# Side-chain replacements in a minibinder against a Gemmatimonas MGMT family protein

The binding site on the MGMT family protein from Gemmatimonas sp. posed a problem of mixed chemistry. Arginines and lysines lay close to exposed isoleucines and a phenylalanine, so a binder had to accommodate both charged groups that favor water and nonpolar surface that favors burial.

The target sequence was: MSTRPAHPSTRSTRARSAVAKRDGAPAPHVKTLTDAKGSSYPPGRMLIASPLAVQDELASVPEGRVITAPQLRARLARRFGADYTCPITTGIFLRIVAEAALEEARAGEVPVWRVVSENGALLDKLPGGPERQAARLQAEGVAVVRRRSRWFVDDMEHVAMTG

The starting design, a helical minibinder of 91 residues, was: MSEYESEDVQKLIDLFQKLVEKHEDLTPDEQKRFKAMKELVVEVIKSEDDDELIESAEDIAEEFFERVDLDEEDIDILIAFHEALAKIELQ

Predicted starting complex, target first:
């Protein structure tokens, strides 16, 4: 039995593979939003990225540095000529990227653990949880601390990406 | 009577039902969670001040969309969900 690369029609369980979801997602596109009272989305050109676009942007985050989710979204928006990037879909795409890297045995190559929240908090929903993310960051020399029940990067001014 | 007071709420309910029919490869547990999500979205819209229900609806919606192949229609529905929930939370 020869080894075959995964593709969208492969049956292994009833759940779709993360690689299939990453590769089959729509290309990045911009939605124009008009003024909506009470909306969390300001009017303007909002980027809907893709898992592949998120993965490609993470390649710019070197060992020993972190990027905040707002910084990641801002970089994506600049790349695609939008005013900002949808935070909800970007979070989902990041998790798809993380799961796809595990499926491909490339978890050490796709630096999803270097993404943190705006205030430096580690991300609850990455595979292995914030404890695994903390261990990955510590292995790269990034100091993390526990405050109450959450993990934080200790010195964001030193380790956060510029721009 | 007041359960479906806006076209936006009815539209979201209809789209949820269409999503179930569109994604035939959902497991029985996933189908149960989607049915619960539809019912929860209706309750969240009617409650207005229950932050715990709003958070639950957001989590279920995100979990569903992480489990299926995302096309542009699915992404539009996800955005519409969070927009509607954000409007309720800010009122």
């Amino acid at each position: 039995m020869s080894t075959r690369p995964a593709h969208p029609s492969t049956r292994s369980t009833r759940a779709r593979s993360a690689v299939a979801k990453r590769d089959g997602a729509p290309a990045p596109h911009v939605k124009t939003l008009t003024d909506a009272k009470g909306s969390s989305y300001p009017p303007g050109r909002m980027l809907i990225a893709s898992p592949l676009a998120v993965q490609d942007e993470l390649a710019s985050v070197p060992e020993g540095r972190v990027i905040t989710a707002p910084q990641l979204r801002a970089r994506l928006a600049r790349r695609f000529g939008a005013d900002y990037t949808c935070p909800i879909t970007t979070g989902i795409f990041l998790r798809i990227v993380a799961e796809a890297a595990l499926e491909e045995a490339r978890a050490g190559e796709v630096p999803v653990w270097r993404v943190v929240s705006e205030n430096g908090a580690l991300l609850d929903k990455l595979p292995g949880g914030p404890e695994r993310q903390a261990a990955r960051l510590q292995a790269e020399g990034v100091a993390v601390v526990r405050r109450r029940s959450r993990w934080f990067v200790d010195d964001m001014e030193h380790v956060a990406m510029t721009g | 009577m007041s359960e479906y007071e806006s076209e936006d709420v009815q539209k979201l309910i209809d789209l949820f039902q269409k999503l179930v029919e569109k994604h035939e490869d959902l497991t029985p547990d996933e189908q149960k969670r989607f049915k619960a999500m539809k019912e929860l979205v209706v309750e969240v819209i009617k409650s207005e001040d229950d932050d715990e229900l709003i958070e639950s609806a957001e989590d279920i919606a995100e979990e569903f969309f992480e489990r299926v192949d995302l096309d542009e229609e699915d992404i539009d529905i996800l955005i519409a969900f969070h927009e509607a929930l954000a409007k309720i939370e800010l009122q």

Each mutant was made from, and compared with, the best design so far, called the working design. All structures, and all gains, losses and neutral effects, were computed rather than measured.

## Glu66 to Val

Glu66 to Val gave tighter predicted binding than the starting design and was retained. In helix 3 of the binder, the glutamate had formed a salt bridge with target Arg95. Valine kept the packing against that arginine and the backbone hydrogen bond to target Lys21, while binder Glu63 took up a salt bridge to Arg95. Charge at position 66 was apparently dispensable when a neighbor could supply it.

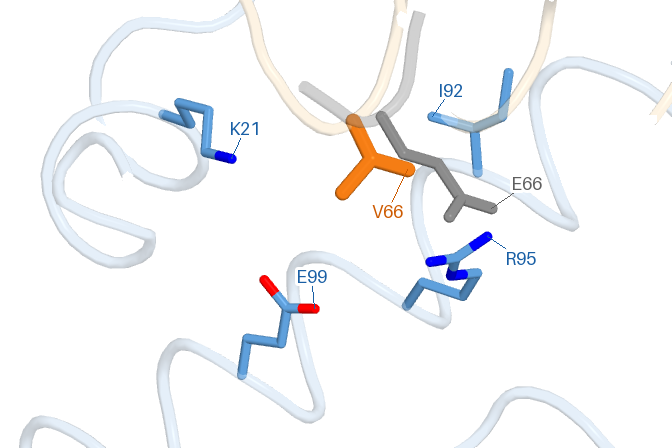
Glu66 to Val, with the old side chain in gray, the new one in orange, and target Lys21, Ile92, Arg95 and Glu99 in blue. Here and below, any dashes link polar atoms that lie close in one sampled model; a bond that most other predictions lack is treated as absent in the text.

## Glu62 to Lys

The next replacement, Glu62 to Lys, was predicted to hurt binding severely and was discarded. This helix 3 glutamate had rested on target Ile92 and paired with target Arg95 and Lys125. The mutant could not be placed reliably on the target, so its contacts were unknown, but repulsion from those two cations was a likely cause.

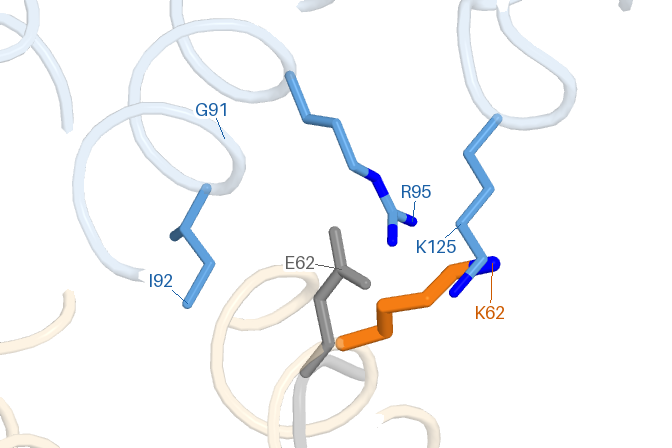
Glu62 to Lys, superimposed on the earlier design's pose, with target Gly91, Ile92, Arg95 and Lys125.

## Asp71 to Gly

The Asp71 to Gly mutant was predicted to bind about as well as the working design and was not adopted. Both residues only grazed target Pro26 from the loop before helix 4, suggesting that this side chain contributed little.

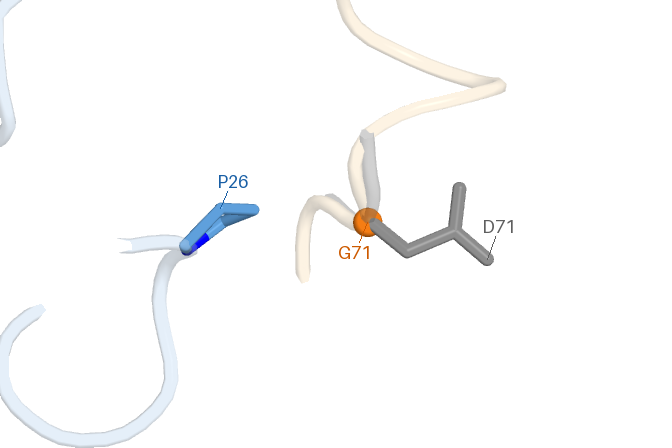
Asp71 to Gly beside target Pro26.

## Asp69 to Ile

Asp69 to Ile produced a complex expected to be tighter, and it entered the working design. The loop aspartate had formed a salt bridge with target Arg16, whereas isoleucine lay against target Ile92. Binder Ile75 also gained contact with target Phe93, and binder Glu72 left target Pro26 and hydrogen-bonded to target His29. Covering nonpolar surface seemed to be worth more here than the ion pair.

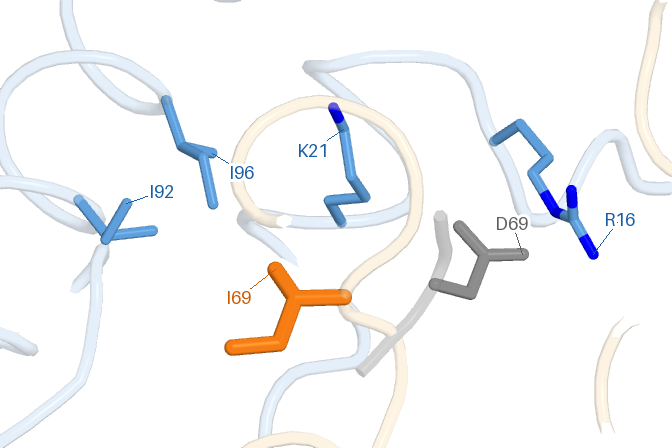
Asp69 to Ile with target Arg16, Lys21, Ile92 and Ile96.

## Leu26 to Tyr and Pro28 to Glu

Leu26 to Tyr and Pro28 to Glu together helped predicted binding, and both were carried forward. The loop leucine had scarcely reached target Arg16, but tyrosine packed against it, as aromatic rings often do with arginine. Position 28, in helix 2, made no lasting target contact with either residue.

Elsewhere, binder Phe65 met target Ile92 and binder Ile69 met target Ala20 and Lys21, while binder Glu72 lost target His29 and binder Ile75 lost target Phe93. Tyrosine offered the more direct explanation, but the effects of the two replacements were not separated.

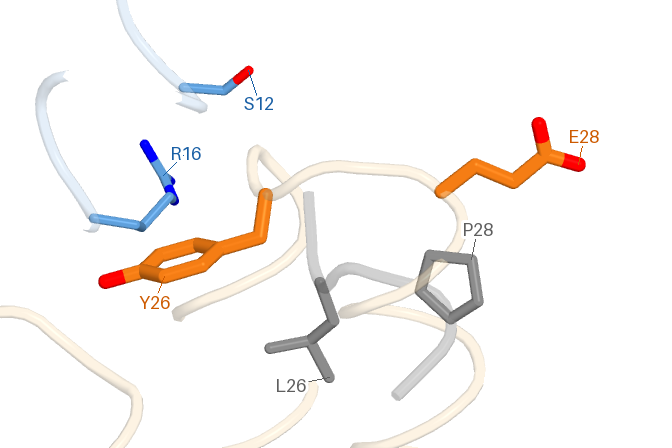
Leu26 to Tyr and Pro28 to Glu with target Ser12 and Arg16.

## Glu63 to Asp and His82 to Met

The mutant combining Glu63 to Asp with His82 to Met was computed to bind worse and was set aside. Aspartate kept the salt bridge to target Arg95 and added one to target Lys125, and methionine in helix 4 touched target Ile88 as histidine had. However, binder Phe65 and Ile69 lost their newly acquired packing, which may have outweighed the added ion pair. This mutant could not show which replacement was responsible.

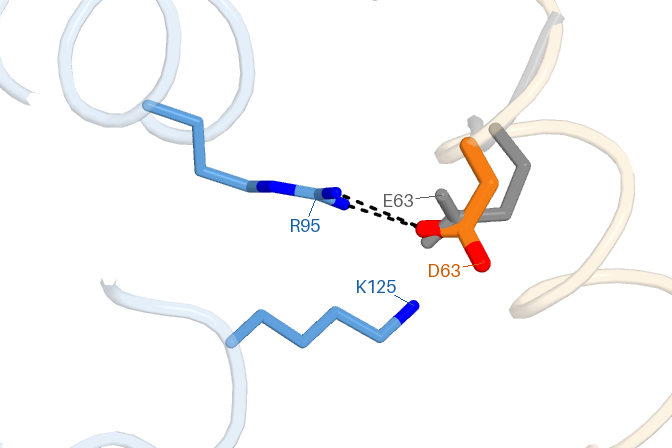
Glu63 to Asp with target Arg95 and Lys125.

## Tyr26 to Leu and Glu72 to Lys

Tyr26 to Leu with Glu72 to Lys gave looser predicted binding, and neither was kept. Restoring leucine removed the contact with target Arg16. Lysine, in helix 4, stayed on target Pro26 and also reached target His29. Although some packing appeared elsewhere, binder Phe65 lost target Ile92, and binder Ile69 lost target Ala20 and Lys21. The missing ring, the added positive charge near a basic site, or both could have been the cause.

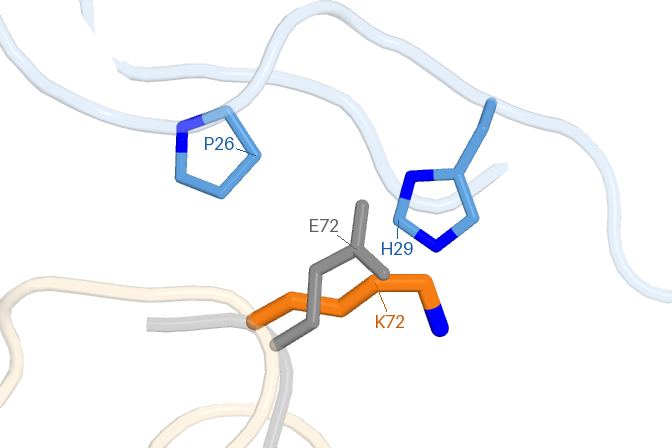
Glu72 to Lys with target Pro26 and His29.

## Glu62 to Lys in the Tyr26, Glu28 and Ile69 background

Glu62 to Lys recurred in the updated working design, where it greatly harmed modelled binding and was rejected. Lysine lay against target Ile88, giving up the glutamate's contact with target Ile92 and its salt bridges to target Arg95 and Lys125. A new hydrogen bond from binder His82 to target Tyr41 evidently did not compensate.

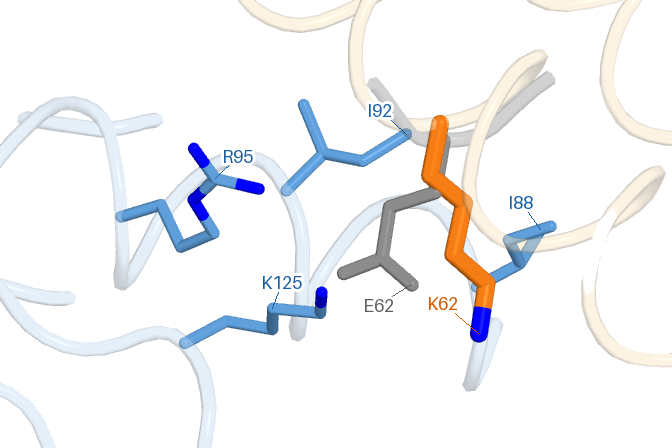
Glu62 to Lys with target Ile88, Ile92, Arg95 and Lys125.

## Phe65 to Tyr

The Phe65 to Tyr mutant was predicted to bind less well, so phenylalanine stayed. Both rings packed from helix 3 against target Ile92, and the contacts did not explain the difference. One possibility was the cost of placing a hydroxyl in nonpolar surroundings.

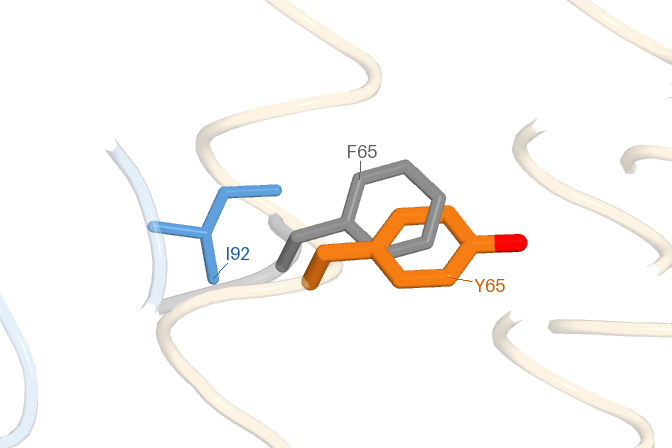
Phe65 to Tyr beside target Ile92.

## Asp76 to Glu

Asp76 to Glu was expected to loosen the complex and was dropped. Either acid formed a salt bridge from helix 4 to target Lys31, but with glutamate, binder Leu70 lost target Phe93 and binder Ile79 lost target Lys31. The extra methylene may have preserved the ion pair at the expense of nearby packing.

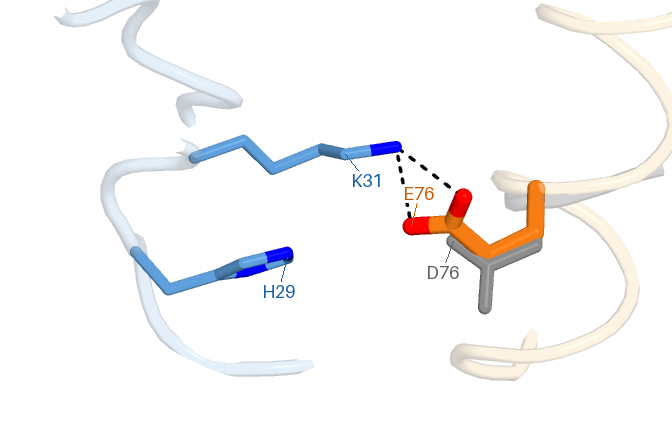
Asp76 to Glu with target His29 and Lys31.

## Arg67 to Ser

Next came Arg67 to Ser, which improved predicted binding and joined the working design. Both residues made only glancing contact with target Lys21 from helix 3, although binder Glu30 now packed against target Arg16. The local contacts offered no explanation, but removing a positive charge may have eased repulsion from the basic site.

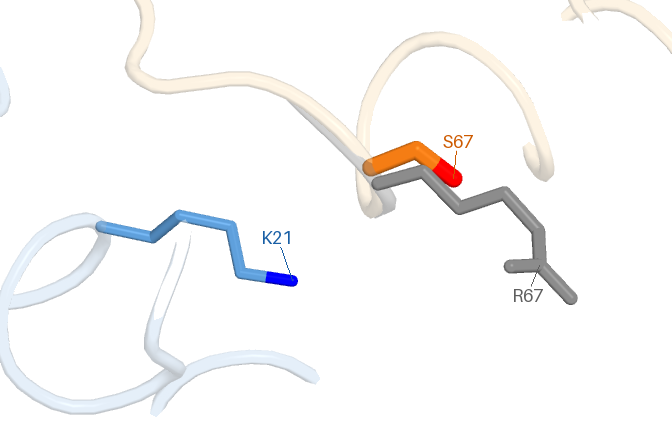
Arg67 to Ser beside target Lys21.

## Glu63 to Asp

The single Glu63 to Asp mutant was modelled as binding worse and was not retained. Its salt bridge to target Arg95 persisted, so no lost contact accounted for the decline. The shorter acid perhaps paired with poorer geometry, which would also fit the earlier double mutant.

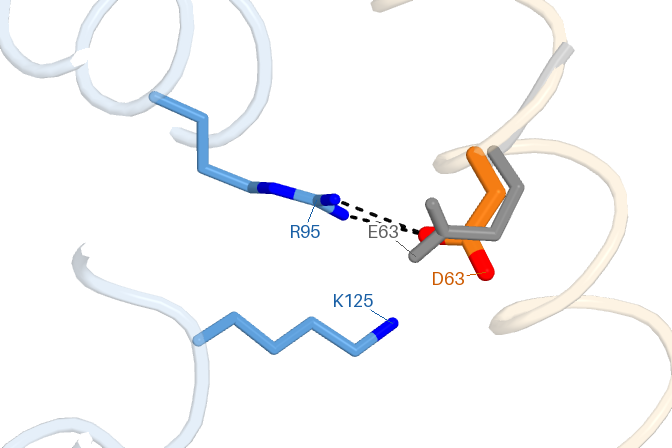
Glu63 to Asp with target Arg95 and Lys125.

## Glu83 to Ile

Glu83 to Ile was indistinguishable from the working design in predicted binding, and glutamate remained. Isoleucine, in helix 4, kept the packing against target Tyr41 but lost the hydrogen bond and packing with target Ser39. Binder Glu30 also left target Arg16. The hydrogen bond therefore appeared dispensable, at least with a nonpolar side chain against the ring.

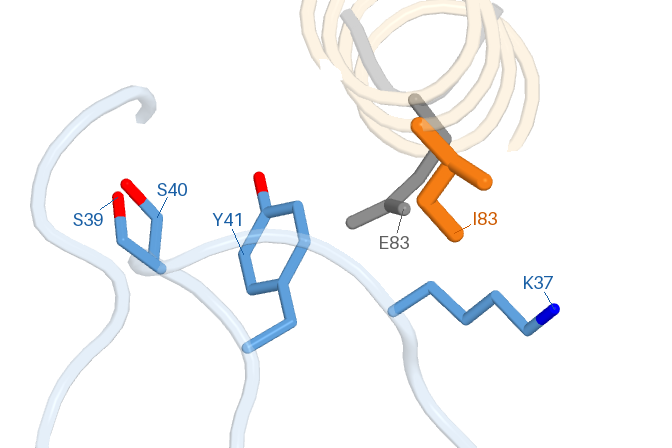
Glu83 to Ile with target Lys37, Ser39, Ser40 and Tyr41.

## Val68 to Leu and Leu70 to Ser

Val68 to Leu and Leu70 to Ser together sharply impaired computed binding and were discarded. In this binder loop, position 68 lost its marginal contact with target Lys21. Leu70 had packed against target Phe93, whereas serine merely brushed target Gly24, Ala25 and Pro26. Binder Phe65 and Ile69 lost packing too, despite new contacts along helix 4. Removal of a hydrophobic anchor was a plausible cause, although neither replacement was tested alone.

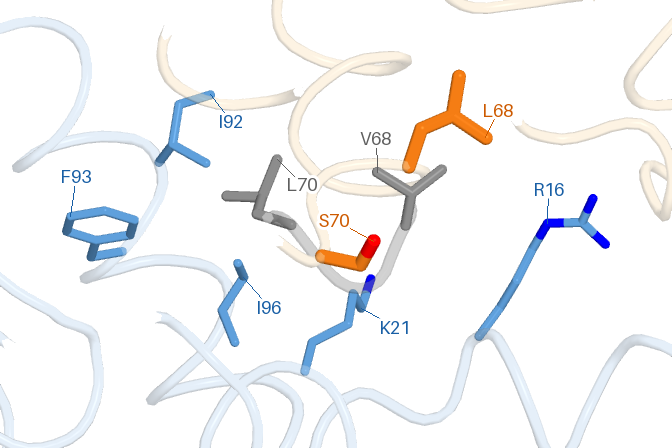
Val68 to Leu and Leu70 to Ser with target Arg16, Lys21, Ile92, Phe93 and Ile96.

## Glu83 to Asp

The Glu83 to Asp mutant was predicted to bind more weakly and was set aside. Aspartate kept the contacts with target Ser39 and Tyr41 and added hydrogen bonding to target Ser40, including its backbone, so the contacts did not explain the loss. Since isoleucine had been tolerated, this position may have benefited more from hydrocarbon surface than from additional hydrogen bonds.

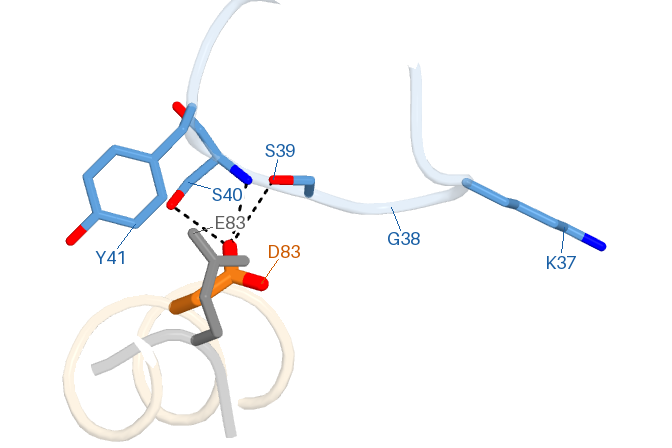
Glu83 to Asp with target Lys37, Gly38, Ser39, Ser40 and Tyr41.

## Glu62 to Lys and Ile79 to Thr

Glu62 to Lys with Ile79 to Thr gave far looser predicted binding, and the pair was rejected. Lysine touched target Ile88 and Ile92 but forfeited the glutamate's salt bridges, and binder Asp59 lost its own to target Lys125. In helix 4, threonine exchanged packing against target Lys31 and Tyr41 for a hydrogen bond to that lysine. The charge reversal had been very damaging alone, so the threonine's effect remained unknown.

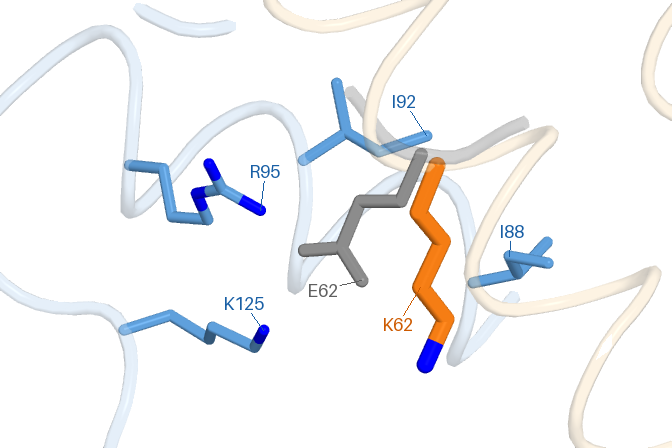
Glu62 to Lys with target Ile88, Ile92, Arg95 and Lys125.

## Val66 to His

Val66 to His was computed to hurt binding, so valine stayed. Histidine kept the backbone hydrogen bond to target Lys21 and added hydrogen bonds to target Arg95 and Glu99. However, target Ile92 lost contact with binder positions 65, 66 and 78, and the salt bridge of binder Asp59 disappeared. Valine's advantage over both glutamate and histidine suggested a preference for a compact nonpolar side chain.

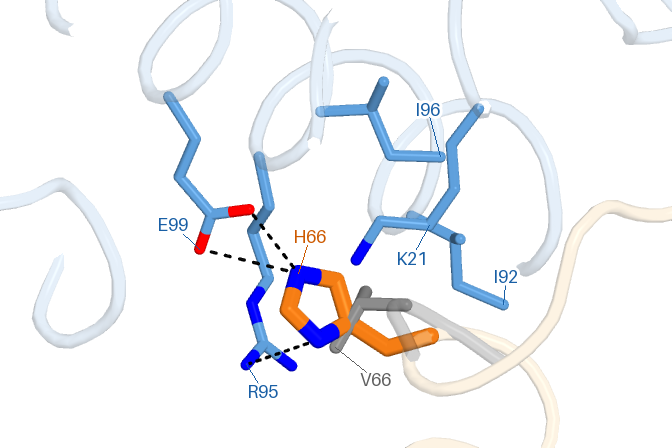
Val66 to His with target Lys21, Ile92, Arg95, Ile96 and Glu99.

## Asp59 to His

The Asp59 to His mutant was expected to bind about equally well and was not adopted. The salt bridge from helix 3 to target Lys125 gave way to a faint contact, while binder Ile69 gained packing against target Ala15. The bridge may have mattered little because binder Glu62 also paired with that lysine.

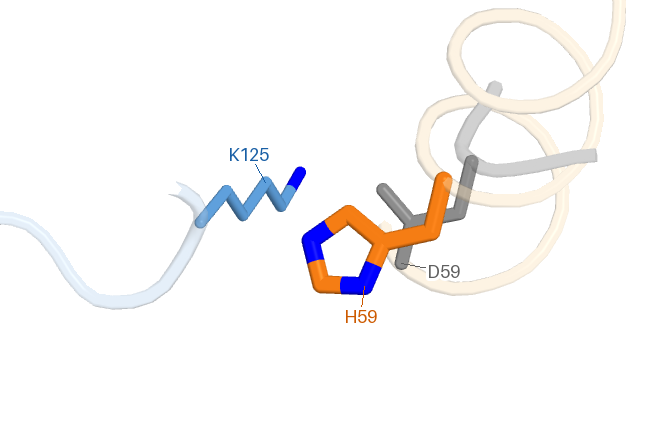
Asp59 to His beside target Lys125.

## The resulting design and the preferences of the site

The best design combined Leu26 to Tyr, Pro28 to Glu, Glu66 to Val, Arg67 to Ser and Asp69 to Ile. It was predicted to bind far better than the starting design, and its interface was modelled with confidence.

Its sequence was: MSEYESEDVQKLIDLFQKLVEKHEDYTEDEQKRFKAMKELVVEVIKSEDDDELIESAEDIAEEFFVSVILDEEDIDILIAFHEALAKIELQ

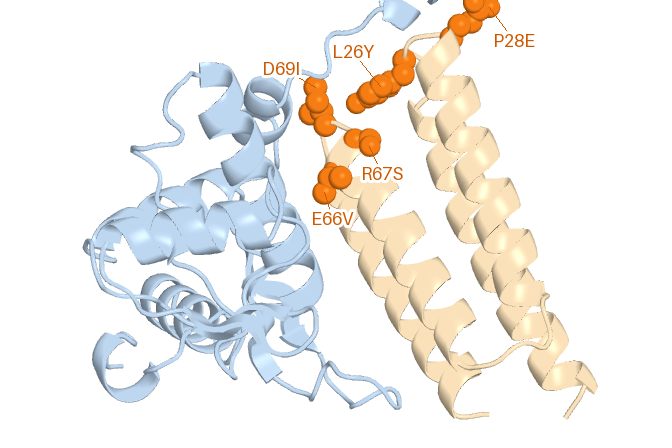
The whole final complex, with the target in pale blue, the binder in pale orange, and side chains that differ from the start as orange spheres.

The predictions favored a binder that covered target Ile88, Ile92 and Phe93 with nonpolar side chains and met the surrounding cations with acids. On the binder, this meant phenylalanine at 65, compact valine at 66, isoleucine at 69 and probably leucine at 70, accompanied by Ile75, Leu78 and Ile79 along helix 4. Tyr26 lay against target Arg14 and Arg16, although its support came only from paired replacements.

Among the binder's acids, the clearest preference was for Glu62, bridging target Arg95 and Lys125. Length also mattered, with glutamate favored at 63 and aspartate at 76. Position 83 accepted glutamate or isoleucine but fared worse with aspartate, while 59 and 71 tolerated the replacements tried. The predictions argued against positive charge at binder positions 62 and 67, and against giving up nonpolar packing around target Ile92 and Phe93 for extra hydrogen bonds or salt bridges.